The target was a KTSC domain-containing protein from an unclassified Mesorhizobium.

Target sequence: MPSTAIRNTHYDPSTKILSVWFVPSGARYDYEEVEPETYAAFRAAFSKGQFFNEFVRDRYRFQLVEEGRPRATGF

Starting antibody Fv, with the heavy (H:) and light (L:) chains each numbered sequentially: VH: QVQLQESGPGLVKPSQTLSLTCSFSGFSVSSSEFMIGWIRQPSGKGLEWLAHINWDDDKNYNPSLKSRLTISKDTSKNQVSLKITSVTAADTAVYFCAHIRRSPYSFDYWGQGTLVTVSS VL: DIQMTQSTSSLSASVGDRVTITCRASQSILKFLNWYQQKPGKAVKLLIYYASRLESGVPSRFSGSGSGTDYTLTISSLQQEDFATYFCQQGYSKPLTFGQGTKLEIK

A model of the two together, with the target as the first chain:
Amino acid sequence: MPSTAIRNTHYDPSTKILSVWFVPSGARYDYEEVEPETYAAFRAAFSKGQFFNEFVRDRYRFQLVEEGRPRATGF
Amino acid sequence: QVQLQESGPGLVKPSQTLSLTCSFSGFSVSSSEFMIGWIRQPSGKGLEWLAHINWDDDKNYNPSLKSRLTISKDTSKNQVSLKITSVTAADTAVYFCAHIRRSPYSFDYWGQGTLVTVSS
Amino acid sequence: DIQMTQSTSSLSASVGDRVTITCRASQSILKFLNWYQQKPGKAVKLLIYYASRLESGVPSRFSGSGSGTDYTLTISSLQQEDFATYFCQQGYSKPLTFGQGTKLEIK
């Protein structure tokens, strides 16, 4: 399985929503009902993309929240 | 109300293909909550996960049995099927189908199980 | 593959006793641990999911605890209908695996 490329993440412990922004598009998906322990393991993982593919992608309901856009080019 | 019921041949001869059917009700094949798997229990032994299938037709197999297993679903009949090829006496077991809650991959509703004996 | 070990294969207890059944994983499973009850002639029943969450319709005398590799199922006041075999199962990684079971005998 190829690794999933992740730009950044945000977790809100009060709502248990894990937000993930993917490269190259920057699209944002919100994963629902993510346990704090799962997020802590995700944050500590050596490969965040591999952890996501193995433990997050199939496990939680999700919604596309922000559509991606082309990566900015130039300086 | 979720219900699952297994049906199978009862007796199968060695080297043949074992075919099992799980009939279910109380949830939709097209729901993102749809996940049904197969578990078996040989006499006097523990439970062994065999395979499961998702709403989007994603399939997962126990790697120890992967080459012999085929799982499929029939949306028009509310059925999930499992085939096991080249059976031996080691495949004698009670076979269960069960619904799977995605997190934490718990088997939250089970059928009653069906005994399959592999014997000459 | 993650091996699940229930060190006790059979346990005898009396009605009213507090009973604890243990389960150990060969590596940390982050509380992705489920408990089941199997009785002859009945469908297998999910009791506890995610280590400590009680499944709907399960009596409150059942509870689960643990983290990392070590997990327990507790029956706070054993009832006659609790005579069964109890299995743990990890939902952390595939292949999904079960402990070998603990048979609880009422004496």

Every structure and outcome here reflects how a prediction model saw the interface, and none was measured at the bench.

H:R102H + L:G91W decreased predicted affinity relative to the starting Fv, which remained the working design. H:Arg102 in CDR-H3 had rested against target Asp58 and Arg59, and the backbone of L:Gly91 in CDR-L3 had hydrogen-bonded to that same arginine. The mutant could not be placed reliably on the target. An indole in place of glycine may have crowded the site, although the shorter histidine could also have been responsible.

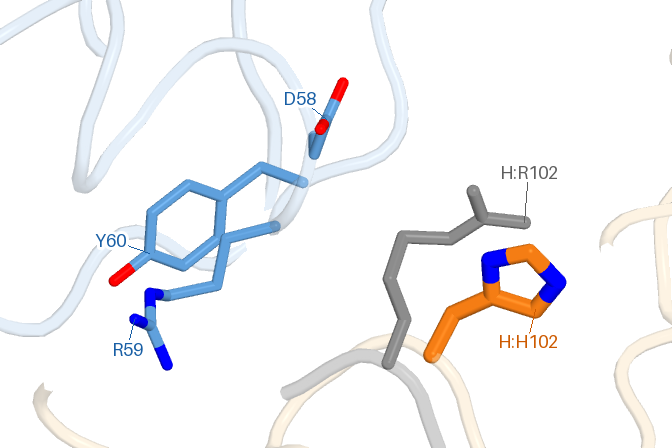
H:R102H laid onto the earlier design's pose, with the old side chain in gray, the new one in orange and target Asp58, Arg59 and Tyr60 in blue. Dashes in these pictures mark polar contacts in a single prediction; some don't hold up in repeat predictions, and the text doesn't count them.

With H:S103T + L:Y92F, predicted binding was weaker. H:Ser103 in CDR-H3 had touched target Arg59 and Tyr60, while L:Tyr92 in CDR-L3 had leaned on target Phe55 and hydrogen-bonded to Arg59 through its backbone. The mutations only added a methyl group and removed a hydroxyl, yet no dependable complex emerged, and the pair was dropped.

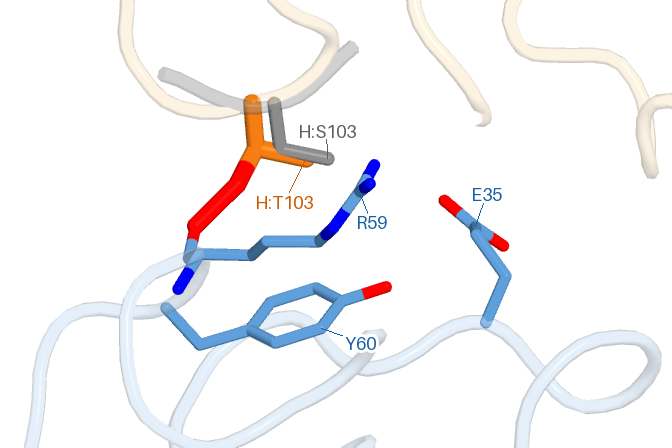
H:S103T beside target Glu35, Arg59 and Tyr60.

L:Y50R was predicted to impair binding and was not kept. This CDR-L2 tyrosine had packed against target Glu35 and hydrogen-bonded to Glu37. Arginine might seem a natural partner for glutamates, but the mutant's binding mode was uncertain, suggesting that positive charge could not replace the ring's shape and the placement of its hydroxyl.

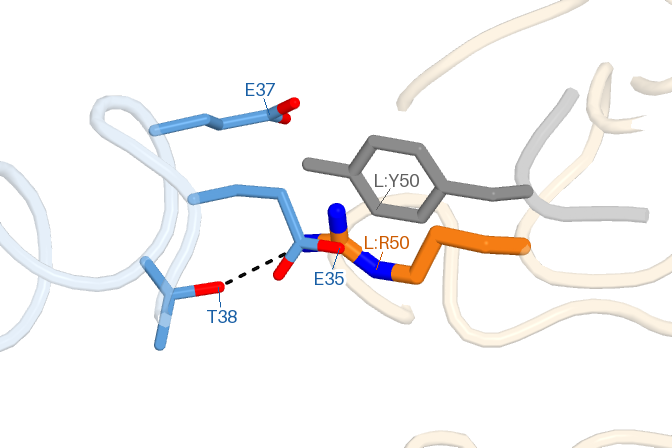
L:Y50R with target Glu35, Glu37 and Thr38.

The modelled interface deteriorated with H:D58T. In the working design, H:Asp58 of CDR-H2 lay close to the target's own Asp58, a pairing of negative charges that would ordinarily repel. Threonine removed the binder's charge, but left the Fv without a well-defined position. The contacts did not explain this result, and the aspartate stayed.

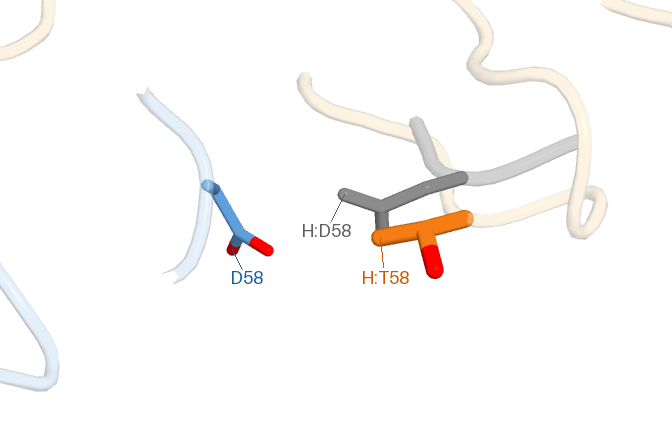
H:D58T next to target Asp58.

H:D58T + L:Y50W lowered predicted affinity. Tryptophan kept an aromatic ring at the position facing target Glu35 but lacked the tyrosine hydroxyl, the likely partner of target Glu37. No trustworthy pose was obtained. Since H:D58T had done the same alone, the mutant said little about the tryptophan itself.

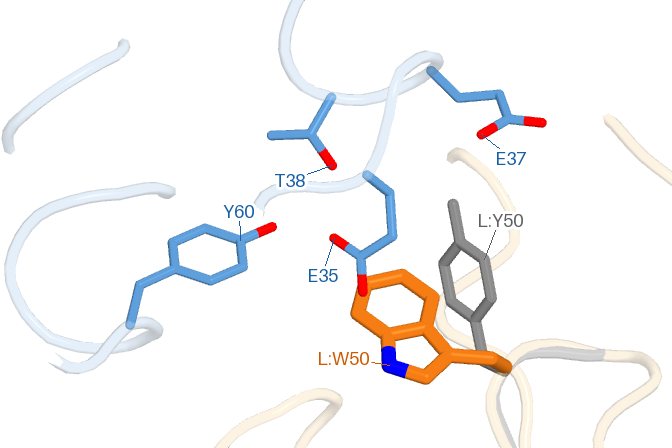
L:Y50W superimposed on the earlier design's pose, with target Glu35, Glu37, Thr38 and Tyr60.

L:Y92F alone left predicted binding essentially unchanged, and the working design kept its tyrosine. Phenylalanine preserved both the packing against target Phe55 and the backbone hydrogen bond to Arg59, neither of which needed a hydroxyl. By inference, the earlier loss with H:S103T + L:Y92F came from the threonine, either by itself or in combination.

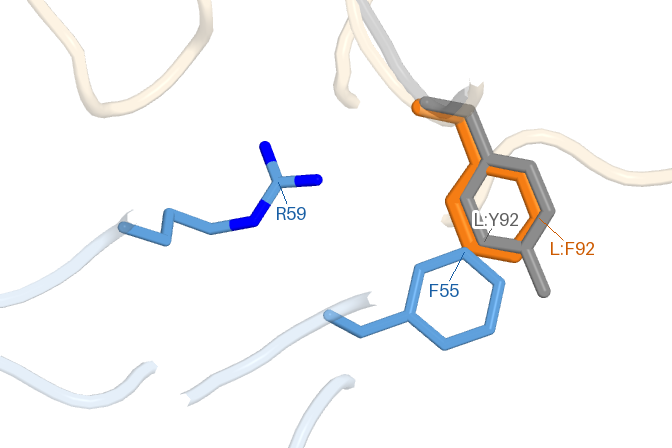
L:Y92F alongside target Phe55 and Arg59.

Predicted binding was weaker for H:R101Q + L:F32W. H:Arg101 in CDR-H3 had made no consistent contact with the target, whereas L:Phe32 in CDR-L1 had lain against target Arg59. The mutant's placement was too uncertain to show new contacts. The larger ring may have fitted poorly, or glutamine may have altered the CDR-H3 conformation, and the two possibilities could not be separated.

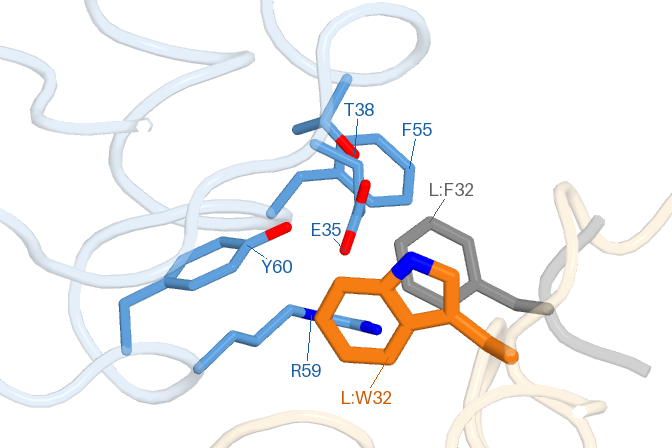
L:F32W among target Glu35, Thr38, Phe55, Arg59 and Tyr60.

H:R102L + L:Y92R caused the modelled interface to deteriorate. Leucine shortened and neutralized the side chain that had lain along target Asp58 and Arg59, while arginine replaced the ring against target Phe55. No clear binding mode remained. Lost aromatic packing and a new positive charge near target Arg59 were plausible costs, as was the loss of H:Arg102.

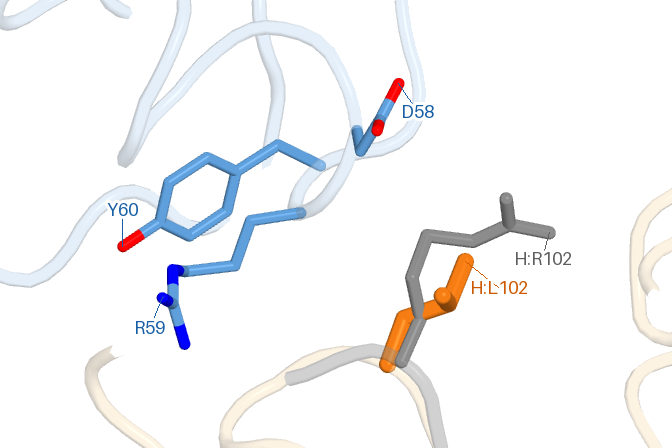
H:R102L overlaid on the earlier design's pose, near target Asp58, Arg59 and Tyr60.

For L:Y92M + L:S93M, predicted affinity decreased. Of these CDR-L3 neighbors, L:Tyr92 had packed against target Phe55 and L:Ser93 had only grazed it. The mutant did not settle convincingly on the target. Methionine is hydrophobic but flexible, and may have been a poor substitute for a flat ring against this helical phenylalanine.

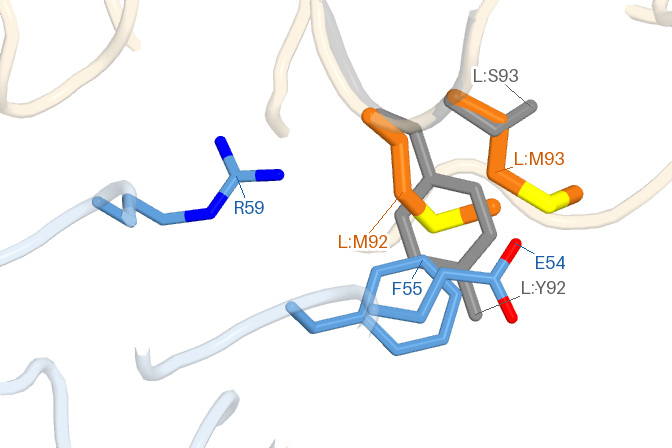
L:Y92M + L:S93M laid onto the earlier design's pose, with target Glu54, Phe55 and Arg59.

H:R102W + H:S103N was predicted to impair binding. The original CDR-H3 residues had together covered target Asp58, Arg59 and Tyr60, and their replacements gave no reliable complex. Every mutant that altered H:Arg102 or H:Ser103 had so far fared worse, hinting at a closely fitted segment, though neither position had been changed alone.

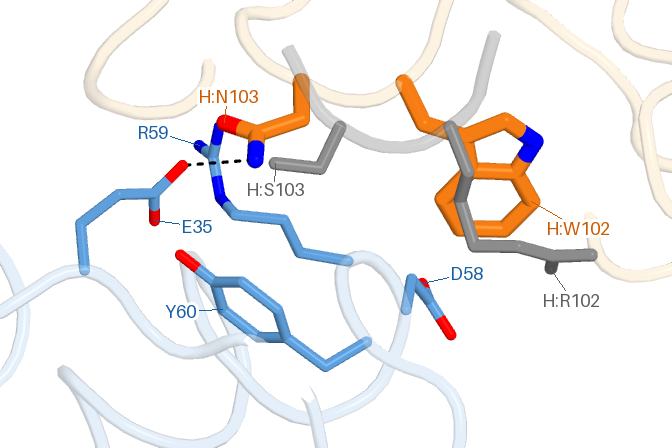
H:R102W + H:S103N with target Glu35, Asp58, Arg59 and Tyr60.

H:E33A + L:L30R gave weaker predicted binding. Both positions were peripheral, with H:Glu33 in CDR-H1 brushing target Arg61 and L:Leu30 in CDR-L1 just reaching target Ala41. Such slight contacts hardly accounted for the mutant's ill-defined pose, although alanine may have removed a longer-range attraction to the target arginine.

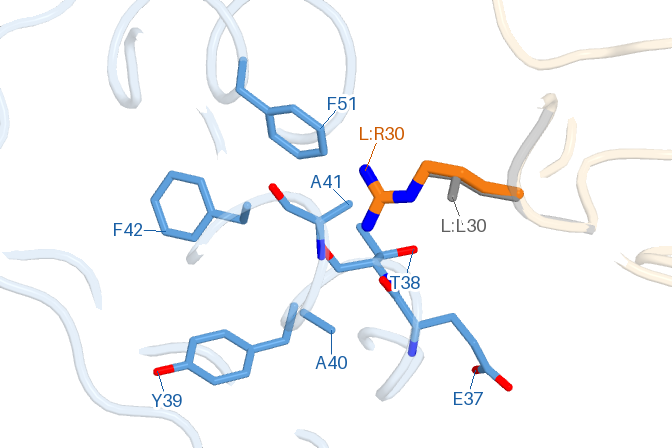
L:L30R placed on the earlier design's pose, with target residues including Glu37, Thr38, Ala41 and Phe51.

Predicted affinity fell with L:L30I + L:Y92V, so the starting Fv was still the working design. Isoleucine reshaped a side chain that had scarcely met target Ala41, and valine removed the ring against target Phe55. The mutant's contacts could not be assigned with confidence. Arginine, methionine and valine in place of L:Tyr92 had now all accompanied losses while phenylalanine had not, which suggested a need for a ring, although each loss involved a second mutation.

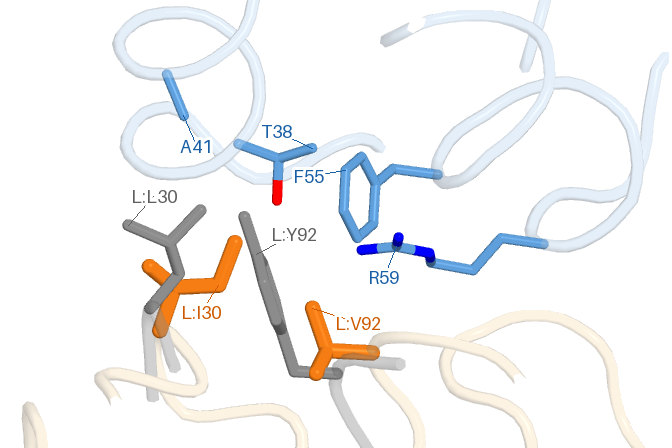
L:L30I + L:Y92V near target Thr38, Ala41, Phe55 and Arg59.

H:P104Y greatly increased predicted affinity, and this mutant became the working design. The CDR-H3 proline had made only glancing contact with target Arg59. Tyrosine reached Glu35 in a target loop, packing against it and forming a hydrogen bond, as suits a ring tipped with a hydroxyl donor.

Neighboring contacts shifted too. H:Arg102 gained hydrogen bonds to the backbone of target Arg59 and Tyr60, and H:Ser103 traded its packing against Arg59 for a hydrogen bond from its own backbone. L:Tyr50 lost its hydrogen bond to target Glu37. Removing proline's backbone constraint may therefore have let CDR-H3 seat better, in addition to what the tyrosine contributed directly.

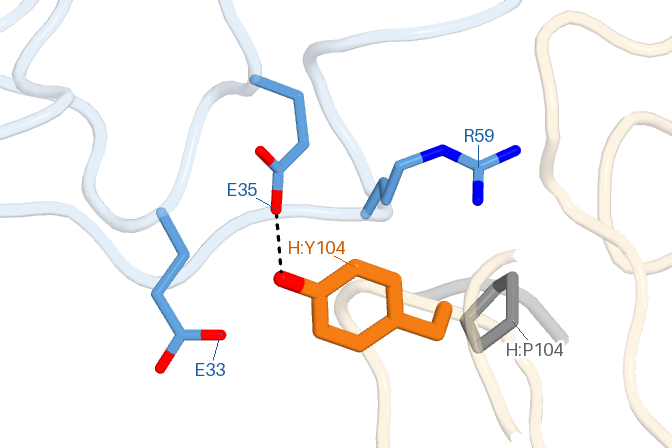
H:P104Y with target Glu33, Glu35 and Arg59.

On this new background, H:Y105D weakened predicted binding and was discarded. The CDR-H3 tyrosine had packed against target Arg59, and aspartate formed a salt bridge with it instead. The ion pair apparently did not repay the lost ring surface and the cost of stripping water from a carboxylate.

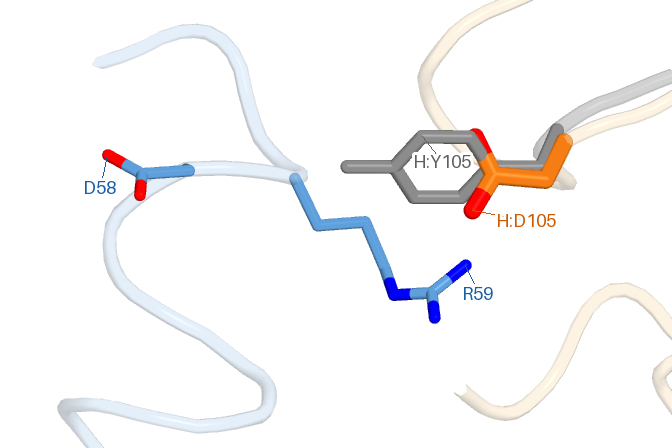
H:Y105D beside target Asp58 and Arg59.

The modelled interface improved with H:R101Y + L:F32Y, and both mutations were carried forward. Where H:Arg101 had lacked a steady partner, H:Tyr101 packed against and hydrogen-bonded to Glu33 in a target loop. L:Phe32 by now rested on target Phe55, and tyrosine kept that contact while adding hydrogen bonds to target Thr38 and Tyr60. Unlike the glutamine and tryptophan tried earlier, tyrosine offered both a ring and a hydroxyl, which may explain the difference. Neither mutation could be credited alone.

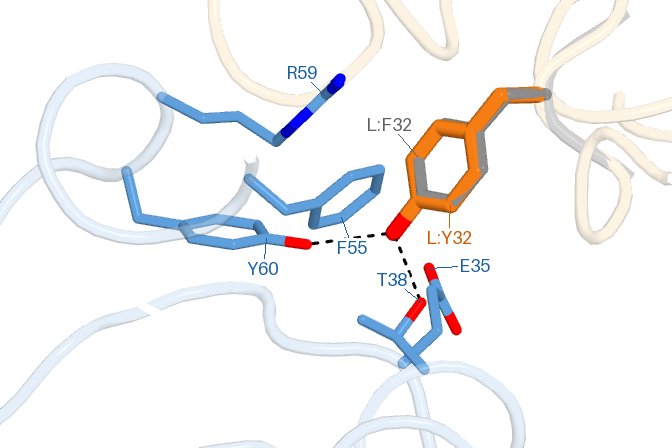
L:F32Y among target Glu35, Thr38, Phe55, Arg59 and Tyr60.

H:S32Q + H:N60Y was predicted to improve binding and joined the working design. H:Ser32 in CDR-H1 had hydrogen-bonded to target Arg61. The longer glutamine instead lay against target Arg61 and Phe62 and hydrogen-bonded to the backbone of Phe62, a strand residue. In CDR-H2, H:Asn60 had made no lasting contact, whereas H:Tyr60 packed against target Asp58 and hydrogen-bonded to it. H:Trp55 also gained contact with target Phe62, and H:Arg102 now packed against target Tyr60. The broader interface probably underlay the gain, but each mutation's share was unknown.

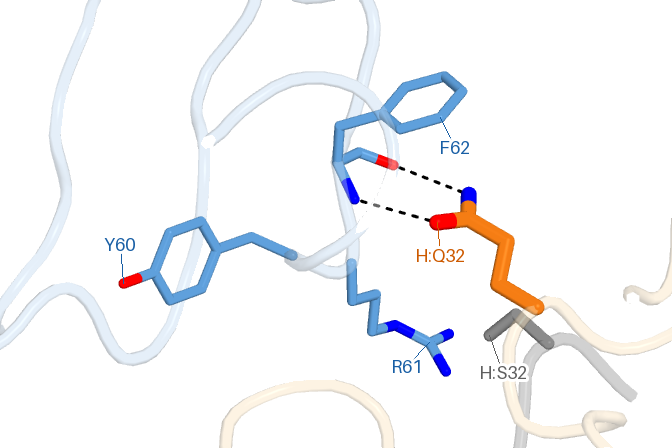
H:S32Q with target Tyr60, Arg61 and Phe62.

The best design overall carried H:S32Q + H:N60Y + H:R101Y + H:P104Y + L:F32Y. Its interface was modelled with confidence, and its predicted binding was far stronger than that of the starting Fv.

Final sequence: VH: QVQLQESGPGLVKPSQTLSLTCSFSGFSVSSQEFMIGWIRQPSGKGLEWLAHINWDDDKYYNPSLKSRLTISKDTSKNQVSLKITSVTAADTAVYFCAHIYRSYYSFDYWGQGTLVTVSS VL: DIQMTQSTSSLSASVGDRVTITCRASQSILKYLNWYQQKPGKAVKLLIYYASRLESGVPSRFSGSGSGTDYTLTISSLQQEDFATYFCQQGYSKPLTFGQGTKLEIK

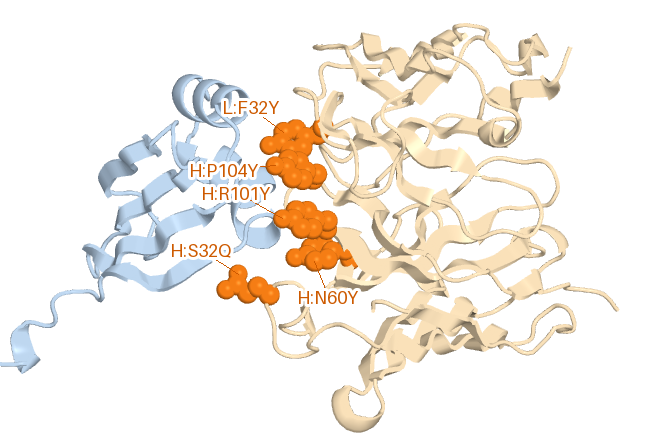
The whole final complex, with the target in pale blue, the binder in pale orange and side chains that differ from the start as orange spheres.

The predictions favored a binder that surrounded target Arg59 and its neighbors Phe55, Asp58 and Tyr60 with packing and hydrogen bonds, many of them involving backbone atoms. H:Arg102, H:Ser103 and H:Tyr105 formed this core together with L:Gly91 and L:Tyr92. The last of these appeared to need an aromatic ring against target Phe55, with phenylalanine serving about as well as tyrosine.

Around the core, they favored tyrosines facing acidic residues: above all H:Tyr104 at target Glu35, along with L:Tyr50 at the same glutamate, H:Tyr101 at target Glu33 and H:Tyr60 at target Asp58. Favored pairs also included L:Tyr32, with a hydroxyl for target Thr38 and Tyr60, and H:Gln32, with an amide long enough to reach the backbone of target Phe62. Salt bridges completed the final model, linking H:Glu33, L:Lys31 and L:Arg53 to target Arg61, Glu37 and Glu35, respectively.

The predictions disfavored trading a packed tyrosine for a complementary charge, as in L:Y50R and H:Y105D. They also disfavored H:D58T, even though it removed an apparent repulsion. On the less certain evidence of paired mutations, they argued against bulk at L:Gly91, tryptophan in place of L:Phe32, non-aromatic replacements for L:Tyr92, and changes to H:Arg102 or H:Ser103.